Mutations in a minibinder against a bacterial DNA alkylation repair protein

The target was a bacterial DNA alkylation repair protein, possibly a single domain of it: MNIEALADEVIQRLRNFTNRERQDATQNYFPSKQQNLGVYAADLRGVVRDIKKRINGESSADVLKLALAIIARNTLEGRQAAYEILESHKTAVAALRARDIEALGEGIDNWASVDGFACGISGKAWREGRLKDADIKRWARSKDPWWRRAAVVSTVPLNLQSRGGTGDTPRTTMVCQLVVGDDHVMVHKALSWALRELSRRDAKAVRAFLKKHDAELPALVKREVLRKLTTGKKNG

The starting design was a 69-residue minibinder: MEELDEKELFKEFMKFLNEGDFKSIGSFEDLADALKEFLNKKGIKVDDDFQSDEQVFALMQFLFFPPPS

Every structure and binding effect described here was predicted by computation, not measured.

Trial 1 made K11W and F28W in the starting design, and the pair gave a predicted gain. In the binder's first helix, K11 had formed a salt bridge with target E21. W11 gave that up, lay against target E21, R22 and A25, and hydrogen-bonded to target Y40. In the second helix, W28 kept the phenylalanine's contacts with target W111, A112 and D115 and also reached F30. The larger rings probably buried more surface, though neither could be credited alone. This design became the incumbent, the running best on which new mutations were made.

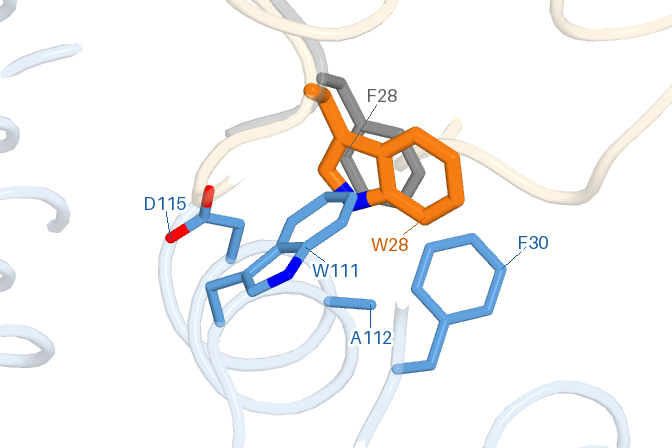
F28W beside target F30, W111, A112 and D115, with the old side chain gray, the new one orange and target residues blue. The close-ups each come from a single predicted structure, whose polar contacts are dashed; the text follows the consensus of the predictions, so the two can differ.

Trial 2, W28M, underperformed the incumbent in silico. Methionine stayed against target D115 and touched W193, but left F30, W111 and A112. A slim, flexible chain apparently could not cover this partly aromatic patch as a broad ring did, and W28 was retained.

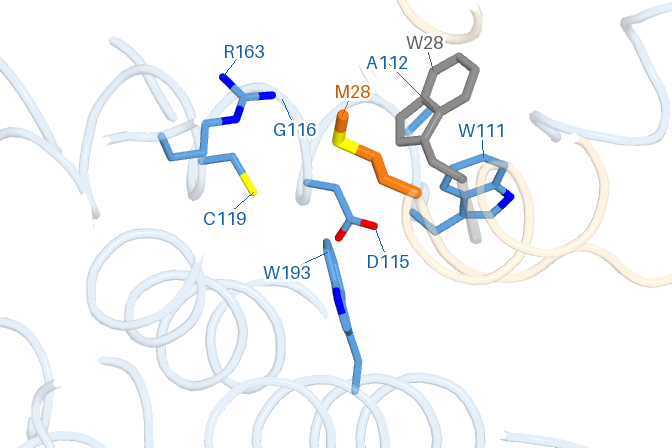
W28M among target W111, A112, D115 and W193.

Trial 3 introduced L63S in the third helix, with a large predicted loss. The backbone of L63 had hydrogen-bonded to target R22, whereas S63 only grazed target A41. The binder shifted, its W28 leaving target F30 and A112 and its D30 losing a salt bridge to target K189. Serine has the same backbone groups, so the leucine side chain may have helped hold the binder in position. L63 stayed.

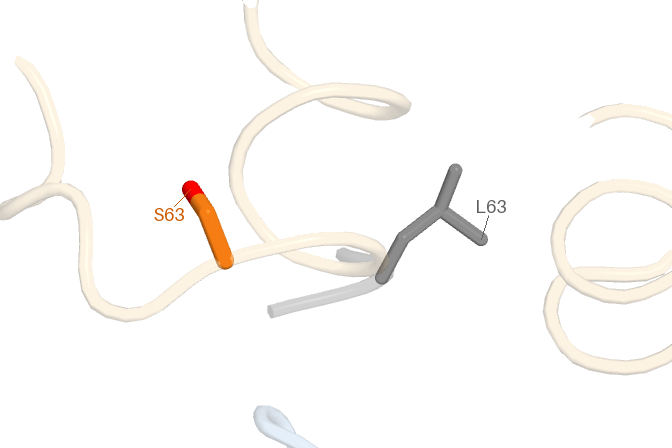
L63S, with the earlier binder superimposed on the variant.

Trial 4 combined L17D and L63A, giving what was expected to be a much weaker binder. In the first helix, L17 had rested on target Y29, and aspartate replaced that nonpolar contact with a hydrogen bond, while binder N18 lost its own bond to the tyrosine. A63 preserved the backbone bond to target R22, yet binder W28 again left target F30 and A112. Removing either leucine could have been responsible, and both were kept.

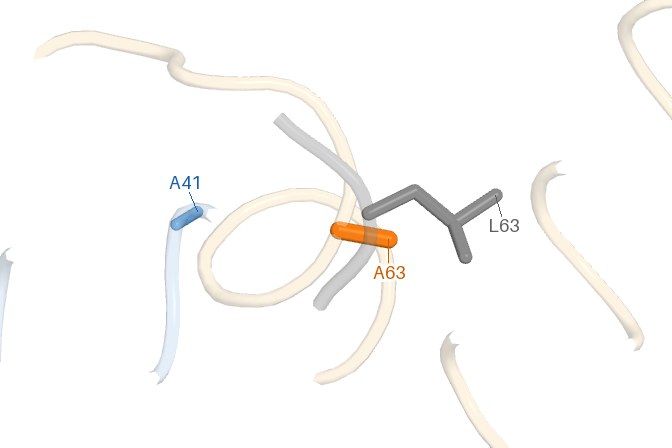
L63A near target A41.

Trial 5 paired L17V with N18M and produced a predicted loss. V17 still leaned on target Y29, but M18 merely brushed it and lacked the asparagine's hydrogen bond. The salt bridge from binder D48 to target K233 also disappeared. The missing polar contacts or the shorter reach of valine may have mattered. The incumbent stood.

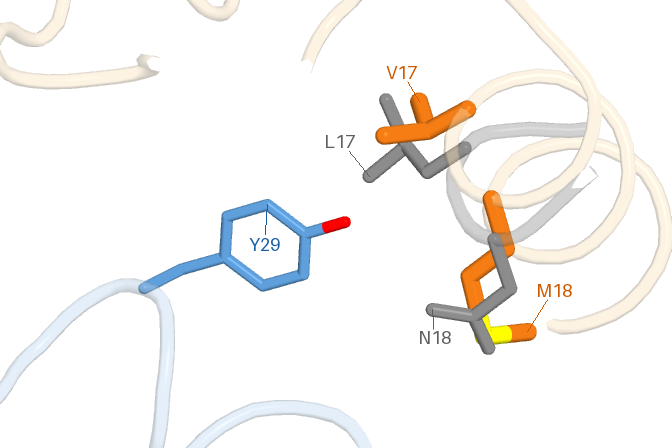
L17V and N18M beside target Y29.

In trial 6, the loop mutations G20N and P67D underperformed by a wide margin in silico and were dropped. Binder position 20 had no consistent contact with either residue in place. P67 had sat against target D115, G116 and C119 with a backbone hydrogen bond to R163, while D67 only skimmed target E84 and R163. Neighboring binder P68 lost its bond to R163 too. A rigid, uncharged proline plausibly suited this partly acidic surface better, although replacing the glycine could also have strained its loop.

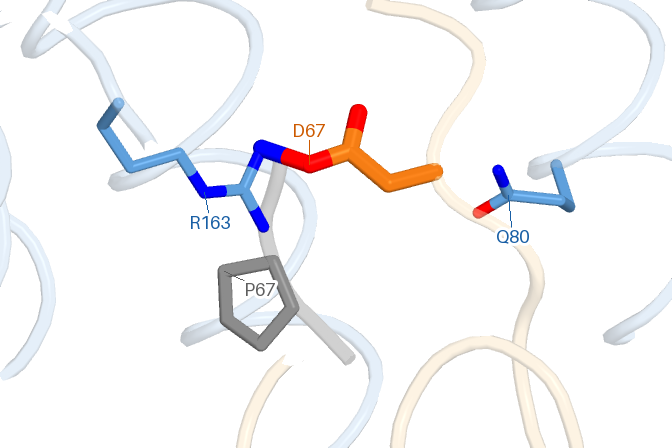
P67D near target Q80 and R163, with the earlier binder superimposed on the variant.

Trial 7 made W11F and P67N, for a large predicted loss. The binder could not be placed reliably on the target, so there were no new contacts to interpret. Phenylalanine lacks the ring NH that W11 could offer target Y40, and asparagine lacks proline's backbone constraint, but either explanation was conjecture. Neither mutation was carried forward.

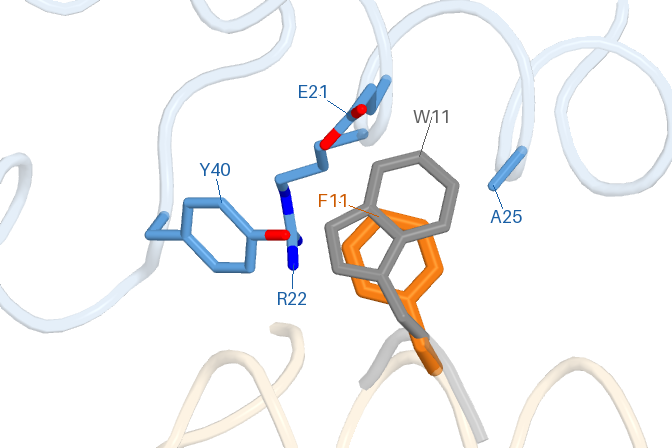
W11F with target E21, R22, A25 and Y40.

Trial 8 tested F10W alone, and the variant was expected to bind far more weakly. In the first helix, F10 had nestled against target R22, T26 and Y40. With tryptophan, no dependable bound arrangement emerged. The site may have had no room for a larger ring, even though binder position 11 accommodated one. F10 remained.

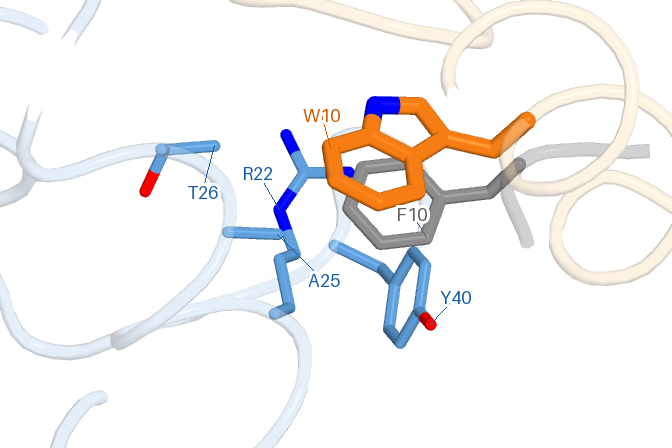
F10W with target R22, A25, T26 and Y40.

Trial 9, I25N, brought a large predicted loss. From the loop after the first helix, I25 had pressed against target Y29 and W111, and asparagine made only faint contact with them. These aromatic rings seemed to favor a hydrophobic partner over a polar amide, which is costly to remove from water. The incumbent kept I25.

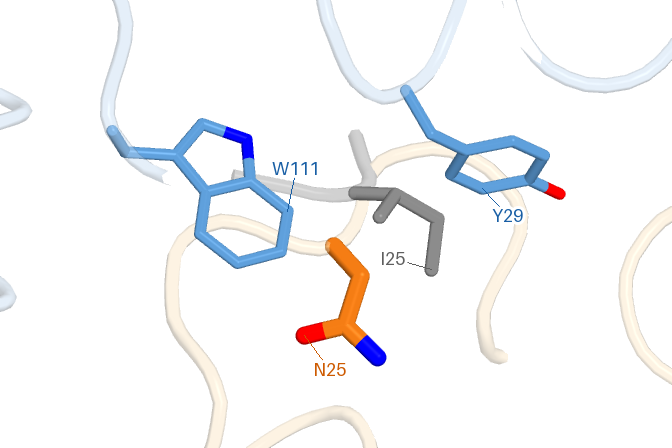
I25N beside target Y29 and W111.

Trial 10 put G26M and F64W into the binder's loops and underperformed in silico. M26 reached target V185 and M186, where glycine had made only glancing contacts. W64 extended the phenylalanine's contact with target F30 to T26 and Y29, while binder W28 lost touch with F30. The added contacts did not explain the result, though crowding or the loss of glycine's flexibility might have. Both mutations were discarded.

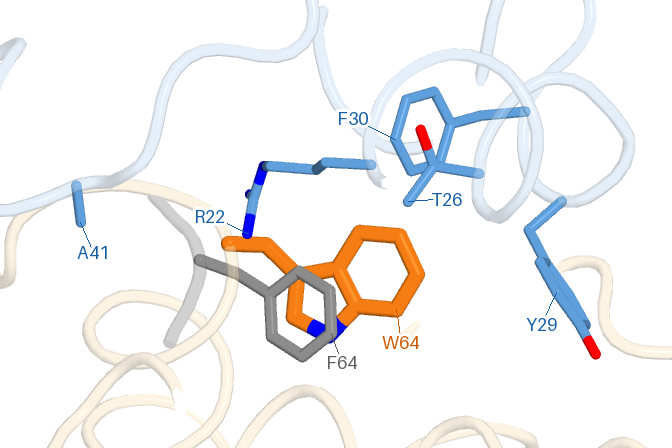
F64W among target T26, Y29 and F30.

Trial 11 made S24D, which outperformed the incumbent in silico and replaced it. In the loop after the first helix, S24 had only brushed target K189, whereas D24 formed a backbone hydrogen bond to it. A negative charge near the lysine may have helped settle the loop, although no salt bridge appeared. Elsewhere, binder E6 gained contact with target A41 and binder F50 with target Q161 and R200, while binder D48 parted from target K233.

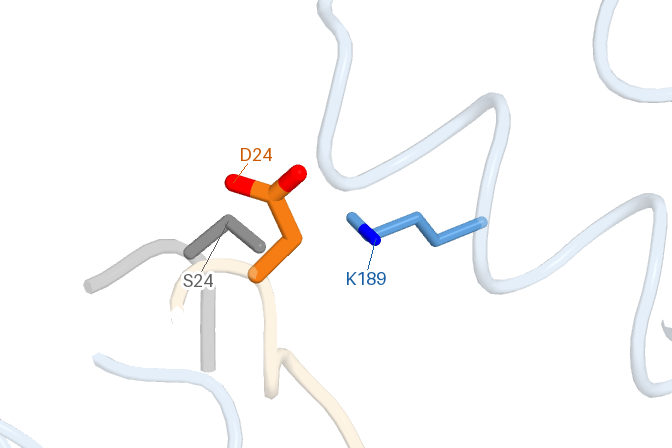
S24D beside target K189.

Trial 12 added D30E and Q61R, for a predicted gain. In the second helix, E30 kept the aspartate's salt bridges to target K189 and K234, and its longer chain also lay along K189, despite approaching the like-charged target E224. In the third helix, R61 made the same backbone bond to target R45 as glutamine had. Binder D48 regained its bridge to target K233, and binder I25 slipped off target Y29. Glutamate's reach was a plausible cause, but it was not tested separately. Both mutations joined the incumbent.

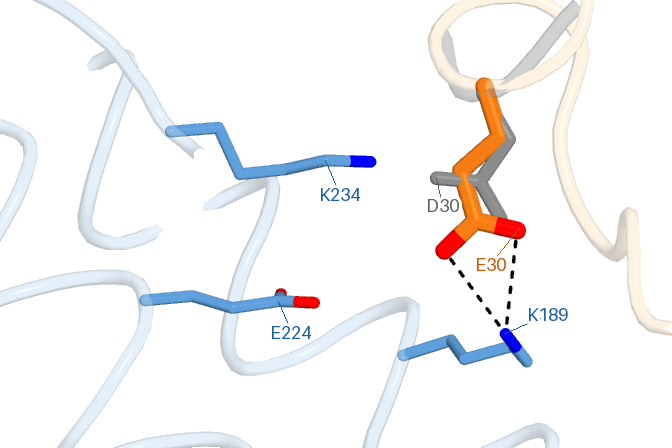
D30E with target K189, E224 and K234.

Trial 13, K23T, left predicted binding essentially unchanged. This loop lysine had scarcely met target Y29, and threonine found no lasting partner, suggesting that the position contributed little. Binder P67 lost its backbone bond to target R163 without evident cost. K23 was retained.

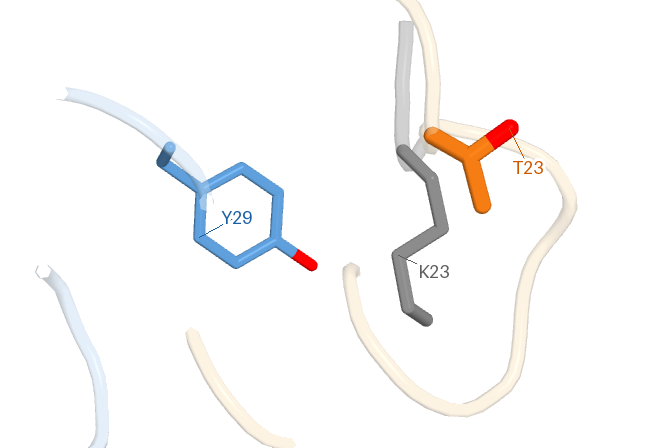
K23T near target Y29.

With F65S and P67N, trial 14 yielded a design expected to be a weaker binder. In the binder's C-terminal loop, F65 had lodged against target A41, L44, E77 and Q80, and serine made only light contacts. N67 met target E84 in place of G116, C119 and R163, and binder F10 lost contact with target Y40. The loop probably needed the aromatic bulk, the proline's rigidity or both. The incumbent was unchanged.

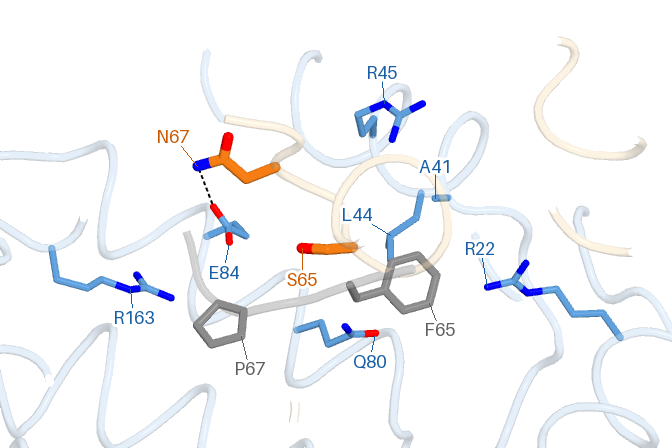
F65S and P67N among target A41, L44, Q80, E84 and R163.

Trial 15 combined E29K and F65S, resulting in a predicted loss. In the second helix, E29 had formed salt bridges with target R196 and K234. K29 still touched target W193 but paired with E197 instead, close to the positive R200. Binder S65 hydrogen-bonded to target Q80 and E84 but no longer reached L44 or E77. Charge repulsion, lost nonpolar contact or both may have outweighed the new bonds. Neither mutation was adopted.

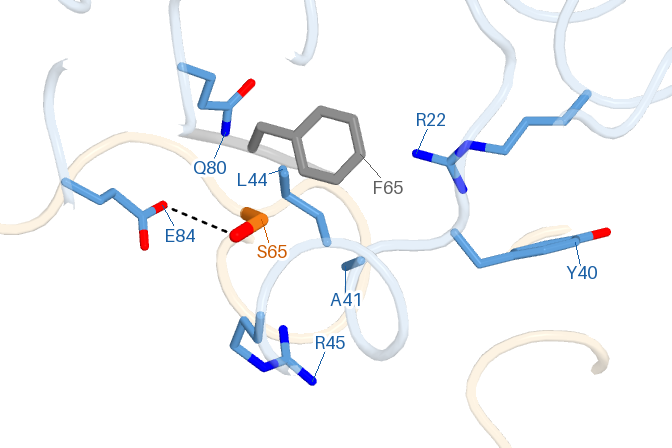
F65S among target A41, L44, Q80 and E84.

The best design overall came from trial 12. It carried K11W, S24D, F28W, D30E and Q61R, had a confidently modelled interface, and far outperformed the starting design in silico.

Its sequence was: MEELDEKELFWEFMKFLNEGDFKDIGSWEELADALKEFLNKKGIKVDDDFQSDEQVFALMRFLFFPPPS

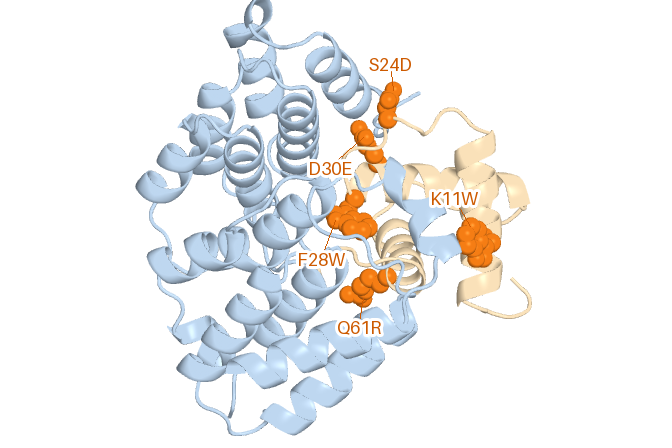
The whole final complex, with the target pale blue, the binder pale orange and the side chains that differ from the start as orange spheres.

The predictions favored well-fitted hydrophobic side chains on the target's aromatic surfaces: binder F10 and W11 around target R22 and Y40, M14 and L17 on target Y29, I25 on target W111, and W28 across target F30, W111 and A112. Near target K189, R196 and K234, they favored acidic residues at binder positions 24, 29 and 30. Toward the binder's C-terminus, they favored keeping L63, an aromatic F65 against target L44 and Q80, and P67 by target G116 and C119, although positions 65 and 67 were only changed alongside other mutations.

Single mutations argued against polar replacements at binder positions 25 and 63, methionine at 28 and tryptophan at 10. Paired mutations suggested, less firmly, avoiding a positive charge at binder position 29, extra bulk at 26 and 64, and disturbance of binder L17 and N18 where they met target Y29.